The target is an archaeal ChsH2 rubredoxin-like zinc ribbon domain-containing protein.

Target sequence: MNFDTELENGNFIVAECKHCQKIVWPPSDFCNKCFRDVSWRKGAHEGKIIEFSRKNDSYFCLIEIEKSIRLIGKLSRGIPVEGQQVKIEKCGIENKNYNFEISLL

Starting nanobody, numbered sequentially rather than by an antibody scheme: QVQLQESGGGLVQAGGSLRLSCAASGRTFGIVNMGWFRKAPGKEREFVAAINSNDGAIYYADSVKGRFAFSRDNAKNTVYLQMNSLKPEDTAVYYCVAAVIVLTSSGTPLAYVYWGQGTQVTVSS

This is the structural model for those sequences.
Amino acid sequence: MNFDTELENGNFIVAECKHCQKIVWPPSDFCNKCFRDVSWRKGAHEGKIIEFSRKNDSYFCLIEIEKSIRLIGKLSRGIPVEGQQVKIEKCGIENKNYNFEISLL
Amino acid sequence: QVQLQESGGGLVQAGGSLRLSCAASGRTFGIVNMGWFRKAPGKEREFVAAINSNDGAIYYADSVKGRFAFSRDNAKNTVYLQMNSLKPEDTAVYYCVAAVIVLTSSGTPLAYVYWGQGTQVTVSS
């Protein structure tokens, strides 16, 4: 498993269960449904806004990617609307937390 | 932060039965899977059986279906593996394994996997 290493390098990858054929989120070497092994691939970077909140000059958006991944992305430009399409522009790890920056599409 | 304590291993003749137990303690509130894996000398570790905590579904490896029965006691955070019709090829160290999902302060879920120390099962011909 190399999710953290890949994310630190700016690469967003996702796990799929070899048995269930479902996306495993949060990422893990074991499926959270059937507990079998996973395979890794590049994750989609487009998603949609489920909800959001404002902090200072930025919005923090809960976004959904590939129908089953939920993560928080920081939006620095524009005003989000629920259901709006977004794209992951950058990803990484900051202070031991996953960090995603997004833009409106 | 989850501790797993296995018991019930031992030596048994082919055709016999054993019941393994695994008790979880510590911060157990986020456990989403519990199950059993096994490791025989010279082989990679192998999935045996597991339960999904959300829907109660139980999964078995093909090699043990019909012979092994998995069960859970939610009140004690304990899972069991009833092993019947044992064969010499079932000889292995059996590990209890638990997966936990927690949320970070930013709302991001993280998965952690915890392993017990293992219990030896030896099936003689």
């Amino acid at each position: 498993m190399n999710f953290d290493t890949e994310l630190e390098n700016g690469n967003f990858i996702v796990a799929e269960c070899k048995h269930c054929q479902k996306i495993v989120w949060p990422p893990s070497d074991f499926c959270n449904k059937c507990f079998r092994d996973v395979s890794w691939r590049k994750g989609a970077h487009e998603g949609k806004i489920i909800e959001f909140s404002r902090k200072n000059d930025s919005y923090f958006c809960l976004i959904e990617i590939e129908k089953s991944i939920r993560l928080i992305g920081k939006l620095s430009r524009g005003i989000p609307v629920e259901g709006q399409q977004v794209k992951i522009e950058k990803c990484g790890i900051e202070n031991k937390n996953y960090n995603f920056e997004i833009s409106l599409l | 932060q989850v501790q797993l304590q296995e018991s019930g291993g031992g030596l048994v003749q082919a055709g016999g039965s054993l019941r393994l137990s695994c008790a979880a303690s510590g911060r157990t509130f986020g456990i989403v899977n519990m199950g059993w894996f096994r490791k025989a000398p010279g082989k990679e570790r192998e999935f045996v059986a597991a339960i999904n905590s959300n829907d109660g579904a139980i999964y078995y490896a093909d090699s043990v279906k019909g012979r092994f029965a998995f069960s859970r006691d939610n009140a004690k955070n304990t899972v069991y593996l009833q092993m019947n019709s044992l064969k010499p090829e079932d000889t292995a160290v059996y590990y209890c394994v638990a997966a936990v999902i927690v949320l970070t302060s930013s709302g991001t879920p993280l998965a952690y996997v915890y392993w017990g120390q293992g219990t030896q099962v030896t099936v003689s011909s």

Every structure and outcome here comes from computational prediction, and none from an assay.

The first trial changes alanine 111 to tyrosine in the binder's CDR3. Predicted binding is sharply reduced. Ala111 rests against the target's Pro26, and with tyrosine in its place the model cannot settle on a complex. A plausible reading is that a spot suited to a methyl group has no room for an aromatic ring. The starting design remains the incumbent, the best design so far.

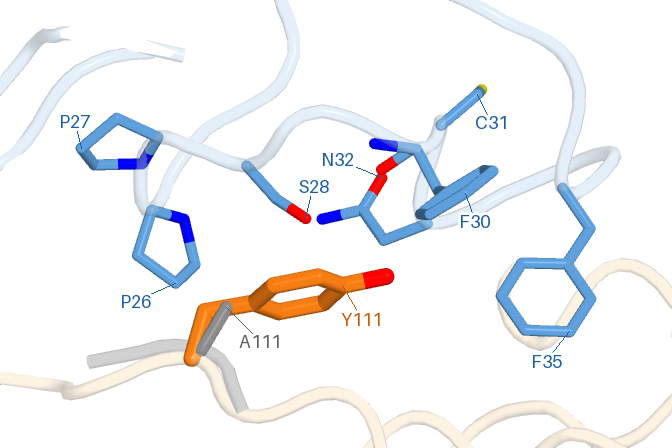
Alanine 111 to tyrosine, laid onto the earlier pose near target Pro26, Pro27 and Ser28, with the old side chain gray, the new one orange and the target's residues blue. In every panel, a dashed line is a polar contact in that particular model; a bond that most other predictions lack is treated as absent in the text.

Trial 2 changes leucine 110 to arginine, also in CDR3. The predicted effect is positive. Leucine only leans on the target's Tyr98. Arginine keeps that contact and adds a salt bridge to target Asp4, along with hydrogen bonds to Tyr98 and the backbone of Lys96. Its long stem can apparently do leucine's job while its charged tip reaches polar partners that leucine cannot use. This variant becomes the incumbent.

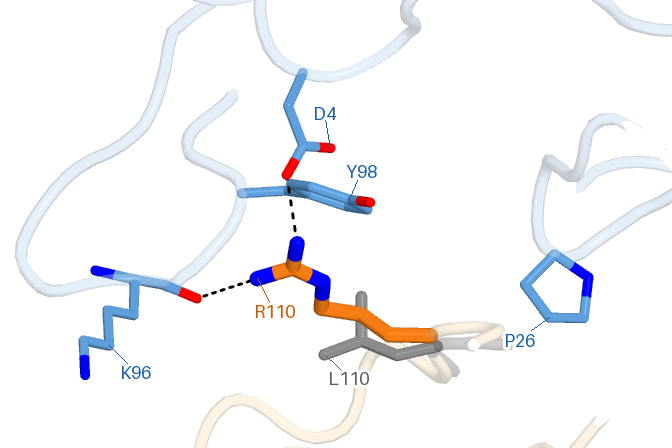
Leucine 110 to arginine, with target Asp4, Lys96 and Tyr98.

Trial 3 combines asparagine 33 to leucine in CDR1, tyrosine 59 to aspartate in CDR2 and serine 105 to glutamine in CDR3. Predicted binding is essentially unchanged, so the incumbent stays. Leu33 gives up asparagine's hydrogen bond to the backbone of target Lys33 and lies along the target loop from Asn32 to Phe35. Asp59 trades tyrosine's contact with target Lys33 and Cys34 for a salt bridge to Arg36, while Gln105 finds no lasting partner. Elsewhere, the binder's Ile101 reaches target Asn32, but its Asn52 loses hold of the loop. The gains and losses may simply cancel.

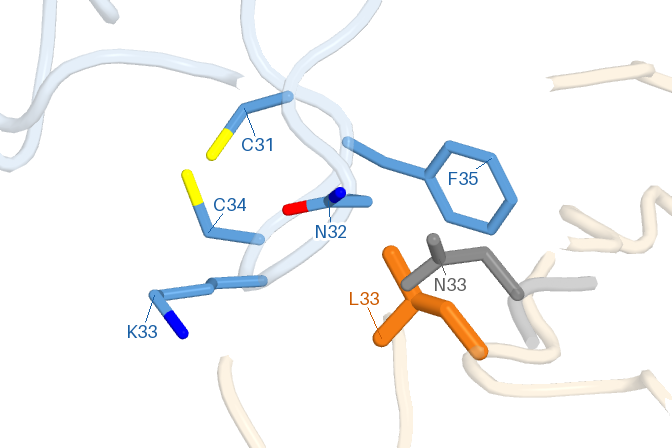
Asparagine 33 to leucine, beside the target loop from Cys31 to Phe35.

Trial 4 makes three CDR3 changes: valine 97 to tyrosine, serine 106 to tyrosine and arginine 110 back to leucine. The variant badly underperforms in silico. In the incumbent, Val97 touches the target's Phe35 and Ser106 its Asn97, but the variant yields no reliable complex to compare. Going back to leucine undoes the earlier gain. Since the starting design docks with leucine there, crowding by one or both tyrosines probably contributes too.

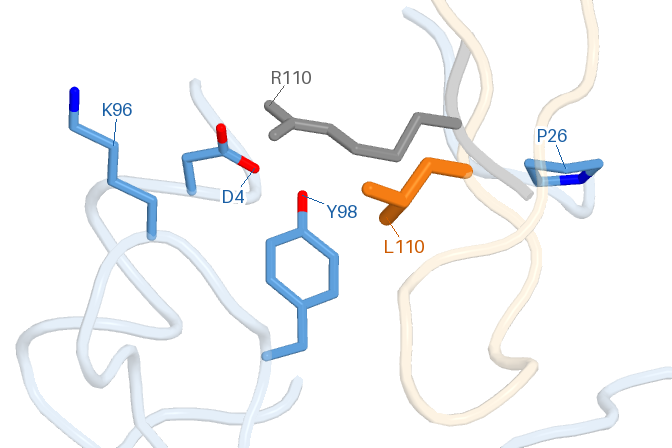
Arginine 110 to leucine, with target Asp4, Pro26, Lys96 and Tyr98.

Trial 5 changes tyrosine 59 to leucine, alanine 99 to tryptophan and arginine 110 to aspartate. The predicted effect is strongly negative, and the binder's placement becomes uncertain. Aspartate would put a negative charge near the target's Asp4, where arginine forms its salt bridge. Tryptophan is far larger than the CDR3 alanine that meets target Phe35, and leucine lacks the ring that lies against target Lys33 and Cys34. Any of these could be responsible.

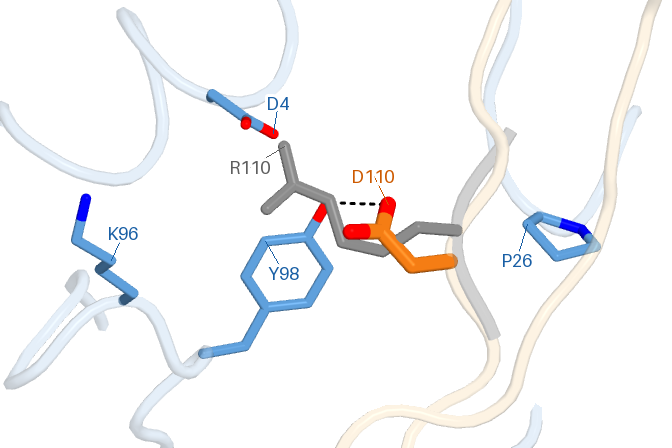
Arginine 110 to aspartate, with target Asp4, Lys96 and Tyr98.

Trial 6 changes arginine 110 to tyrosine alone. This design is predicted to bind much more weakly, and no dependable binding arrangement emerges. Tyrosine might in principle stack with the target's Tyr98, but it cannot replace the salt bridge to Asp4. Lost charge is unlikely to be the whole story, because uncharged leucine is tolerated in the starting design. The rigid ring may also fit poorly.

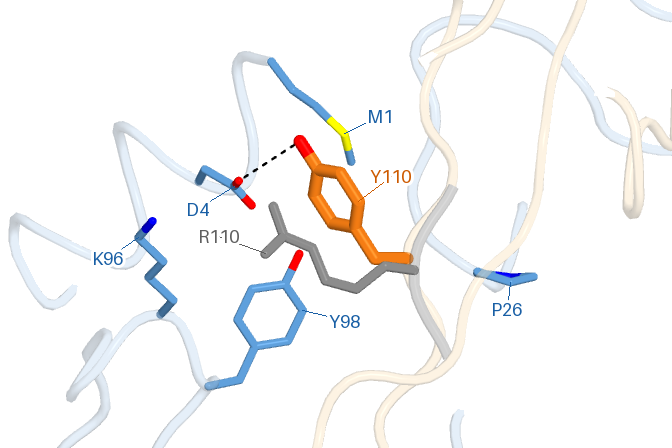
Arginine 110 to tyrosine, with target Met1, Asp4, Pro26, Lys96 and Tyr98.

In trial 7, the changes are glycine 35 to tyrosine in CDR1, with alanine 98 to tryptophan and alanine 111 to serine in CDR3. Together they are predicted to impair binding severely. Some new contacts look attractive: Tyr35 meets the target's Phe30 and Phe35, and Ser111 exchanges alanine's contact with target Pro26 for a hydrogen bond to the Pro27 backbone. However, the tryptophan makes no consistent contact, the nanobody sits differently, and its Asn33 loses its grip on target Asn32, Lys33 and Phe35. The added bulk may be pushing the binder out of position, at a cost the new contacts cannot repay.

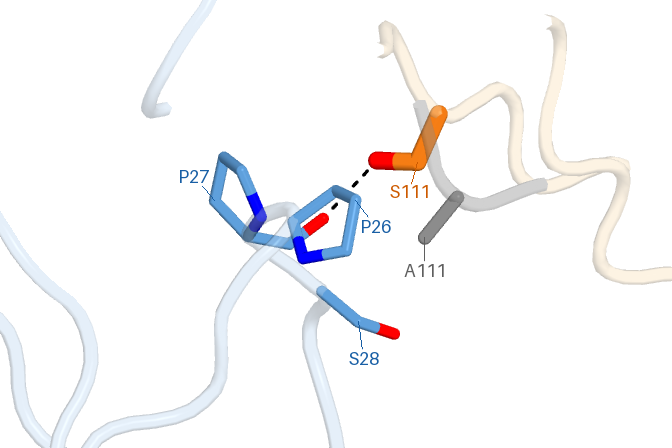
Alanine 111 to serine, with target Pro26, Pro27 and Ser28.

Trial 8 changes asparagine 52 to isoleucine in CDR2. Predicted binding falls steeply, leaving no trustworthy model of the complex. In the incumbent, Asn52 hydrogen bonds to the backbone of target Asn32 and Lys33. Isoleucine's side chain cannot do this. Trial 3 loses the same bonds without a net penalty, though, so the branched, greasy shape may also sit badly against this polar stretch of backbone.

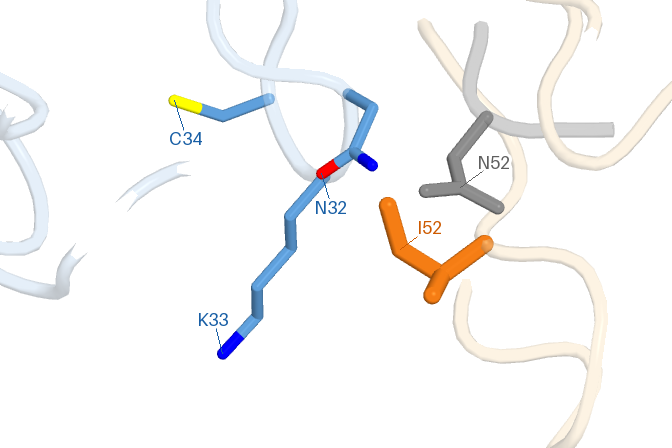
Asparagine 52 to isoleucine, beside target Asn32, Lys33 and Cys34.

Trial 9 changes glycine 35 to glutamate. The predicted effect is again heavily negative, with no convincing docked structure. The binder's Gly35 just grazes the target's Phe35, and its value may lie in the space it leaves for that ring. Glutamate would fill the space and bury a charge in nonpolar surroundings. A need for room would also fit the result with tyrosine here in trial 7.

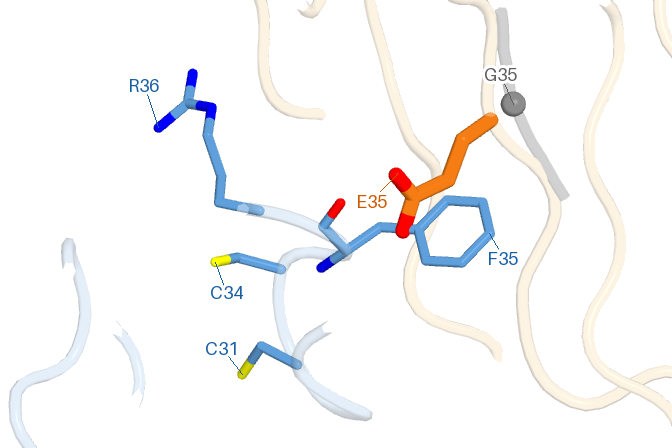
Glycine 35 to glutamate, laid onto the earlier pose near target Cys34, Phe35 and Arg36.

Trial 10 changes alanine 99 to methionine. The variant is predicted to bind more tightly and becomes the incumbent. Alanine reaches only the target's Phe35, whereas methionine also touches Phe30 and Asn32, and the binder's nearby Ile101 picks up Asn32 as well. A flexible, unbranched hydrophobic chain seems able to fill the space beside the target's aromatic rings. The tryptophan of trial 5 may be too large or stiff for this, although its companion changes leave that open.

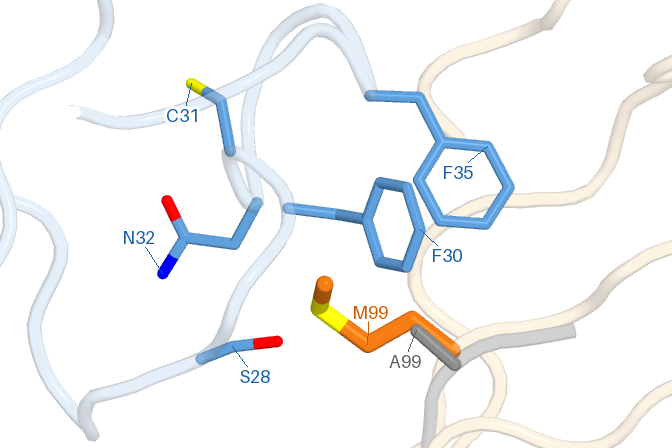
Alanine 99 to methionine, with target Phe30, Asn32 and Phe35.

Trial 11 changes alanine 57 to glycine in CDR2. Predicted binding is about the same. Neither residue makes sustained contact with the target, so removing the methyl group presumably matters little to the interface. The change is not kept.

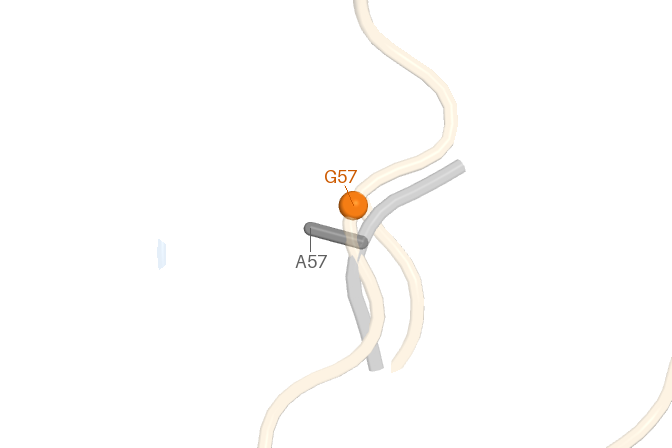
Alanine 57 to glycine, with no target residue close enough to be drawn.

Trial 12 brings together alanine 50 to lysine in CDR2 with isoleucine 101 to valine and proline 109 to leucine in CDR3. It underperforms the incumbent in silico by a wide margin, and the model cannot place it with any certainty. Ala50 borders the target's Phe35, an awkward place for a long, charged side chain. Ile101 and Pro109 both touch target Pro26; valine has less reach, and leucine removes proline's restraint on the loop. The blame cannot be divided among them.

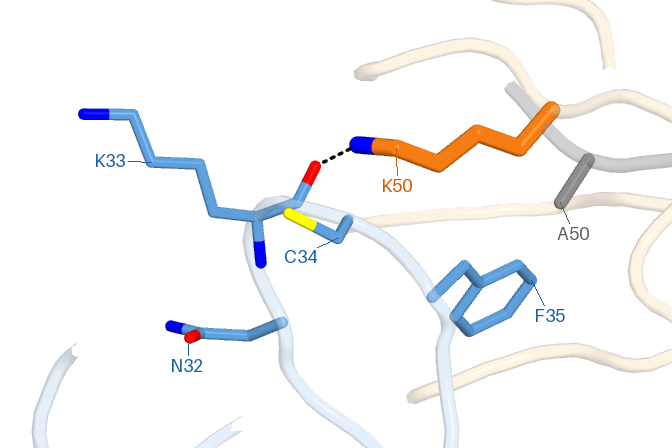
Alanine 50 to lysine, beside the target loop from Asn32 to Phe35.

Trial 13 changes asparagine 33 to glycine, asparagine 52 to serine and isoleucine 101 to phenylalanine. Predicted binding is greatly reduced. Both asparagines hydrogen bond to the backbone of the target's loop, and their smaller replacements lose those bonds: Gly33 only brushes target Phe35, and Ser52 hardly reaches target Lys33. Phe101 keeps isoleucine's contacts with target Pro26 and Asn32, and the binder's Ser105 gains a hydrogen bond to Asn97. The likeliest cause is that too little now holds the loop.

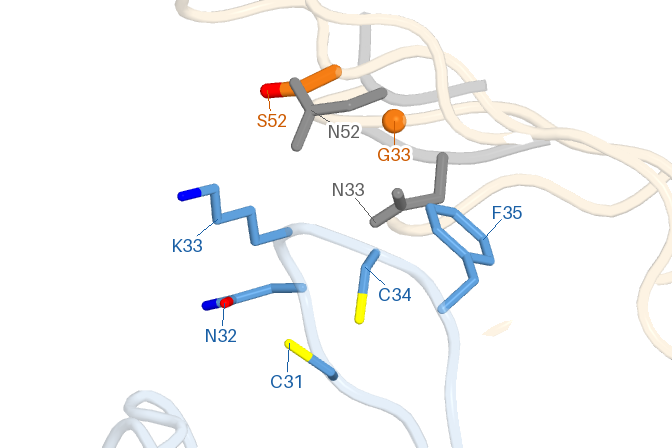
Asparagine 33 to glycine and asparagine 52 to serine, with the target loop from Cys31 to Phe35.

Trial 14 combines asparagine 33 to isoleucine, alanine 57 to glycine and serine 106 to glycine. The set is predicted to improve binding, and all three changes pass into the new incumbent. Ile33 gives up the hydrogen bond to target Lys33 and the contact with Asn32, and settles against Cys34 and Phe35. Where Ser106 only skims target Asn97, Gly106 hydrogen bonds to it through the backbone, perhaps helped by glycine's flexibility. The binder's Ile101 lets go of target Asn32. Gly57 still has no partner and makes no real difference alone, so the gain probably comes from position 33, position 106 or both.

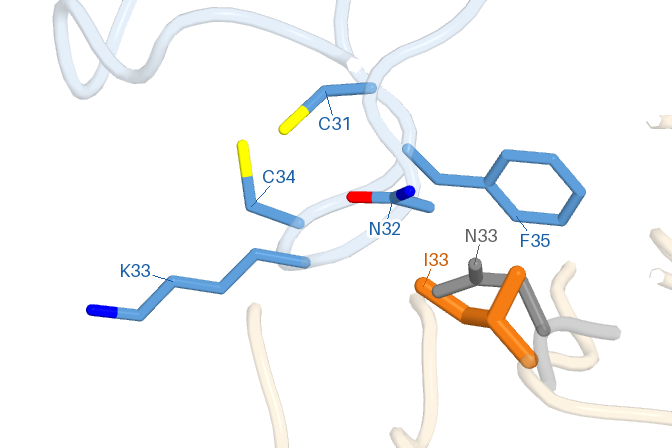
Asparagine 33 to isoleucine, with target Asn32, Lys33, Cys34 and Phe35.

Trial 15 changes valine 97 to isoleucine. The predicted effect is negative. Both side chains touch the target's Phe35. Nearby, the binder's Ile33 moves from target Cys34 toward Asn32, and its Ala111 regains contact with Pro26. These contacts do not clearly explain the loss, though even one extra carbon may disturb a snug fit around Phe35.

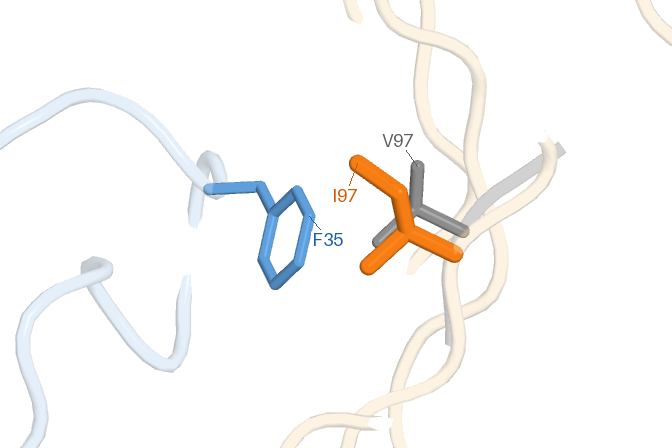
Valine 97 to isoleucine, next to target Phe35.

Trial 16 changes asparagine 52 to tyrosine, tyrosine 59 to histidine and valine 97 to isoleucine. The design is predicted to bind far more weakly than the incumbent. Tyr52 preserves the hydrogen bonds to the backbone of target Asn32 and Lys33, but His59 loses tyrosine's contacts with Lys33 and Cys34, and Ile97 leaves target Phe35 for a glancing touch of Phe30. The binder also loses its backbone hydrogen bonds from Tyr60 to target Arg36 and from Gly106 to target Asn97, although its Ser105 gains a bond to Asn97. The drop exceeds that for Ile97 alone, suggesting that one or both CDR2 changes add to it.

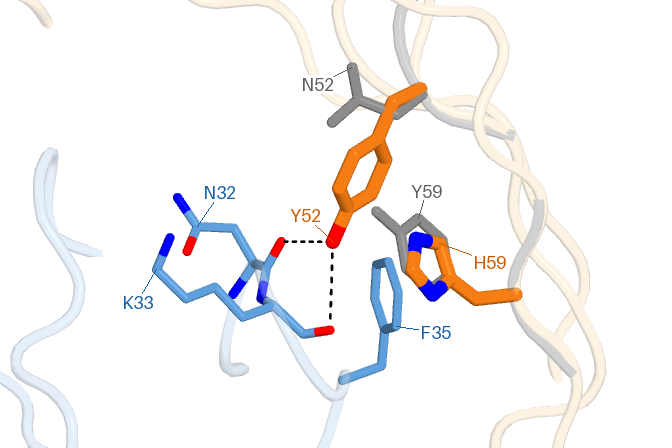
Asparagine 52 to tyrosine and tyrosine 59 to histidine, with the old binder laid onto the new pose near target Asn32, Lys33 and Phe35.

The best design overall is the one from trial 14, carrying Ile33, Gly57, Met99, Gly106 and Arg110. It far outperforms the starting nanobody in silico, and its interface is modelled with confidence.

Final sequence: QVQLQESGGGLVQAGGSLRLSCAASGRTFGIVIMGWFRKAPGKEREFVAAINSNDGGIYYADSVKGRFAFSRDNAKNTVYLQMNSLKPEDTAVYYCVAMVIVLTSGGTPRAYVYWGQGTQVTVSS

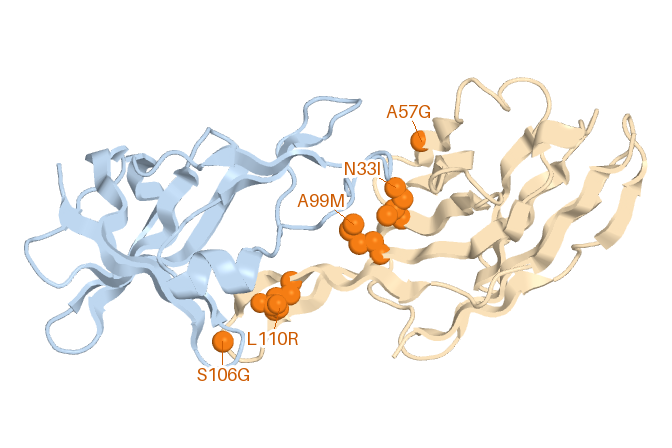
The whole final complex, with the target pale blue, the binder pale orange and the side chains that differ from the start as orange spheres.

The predictions favor a close-fitting hydrophobic cradle for the target's Phe30 and Phe35. The binder's Ile33, Phe37, Phe47, Ala50, Val97 and Met99 surround Phe35, while Phe37, Met99, Val113 and Trp115 meet Phe30. Flexible methionine suits position 99, but valine is preferred to isoleucine at 97, and position 35 appears best left as glycine. Variants that put a charge or a large new ring into this cradle all fare poorly in the models.

Around the cradle, the predictions favor keeping the binder's Asn52 to hydrogen bond with the backbone of target Asn32 and Lys33, with Tyr59 alongside and the Tyr60 backbone bonded to target Arg36. The target's Pro26 is met by the binder's nonpolar Ile101 and Pro109, and the neighboring position 111 seems to need a small side chain. Further along, the binder's Thr104, Gly106 and Thr108 hydrogen bond to the target strand at Asn97 and Tyr98. Position 110 does best with arginine, whose long, positively charged side chain reaches target Asp4 and the Lys96 backbone; the predictions argue against tyrosine there, and probably against a negative charge.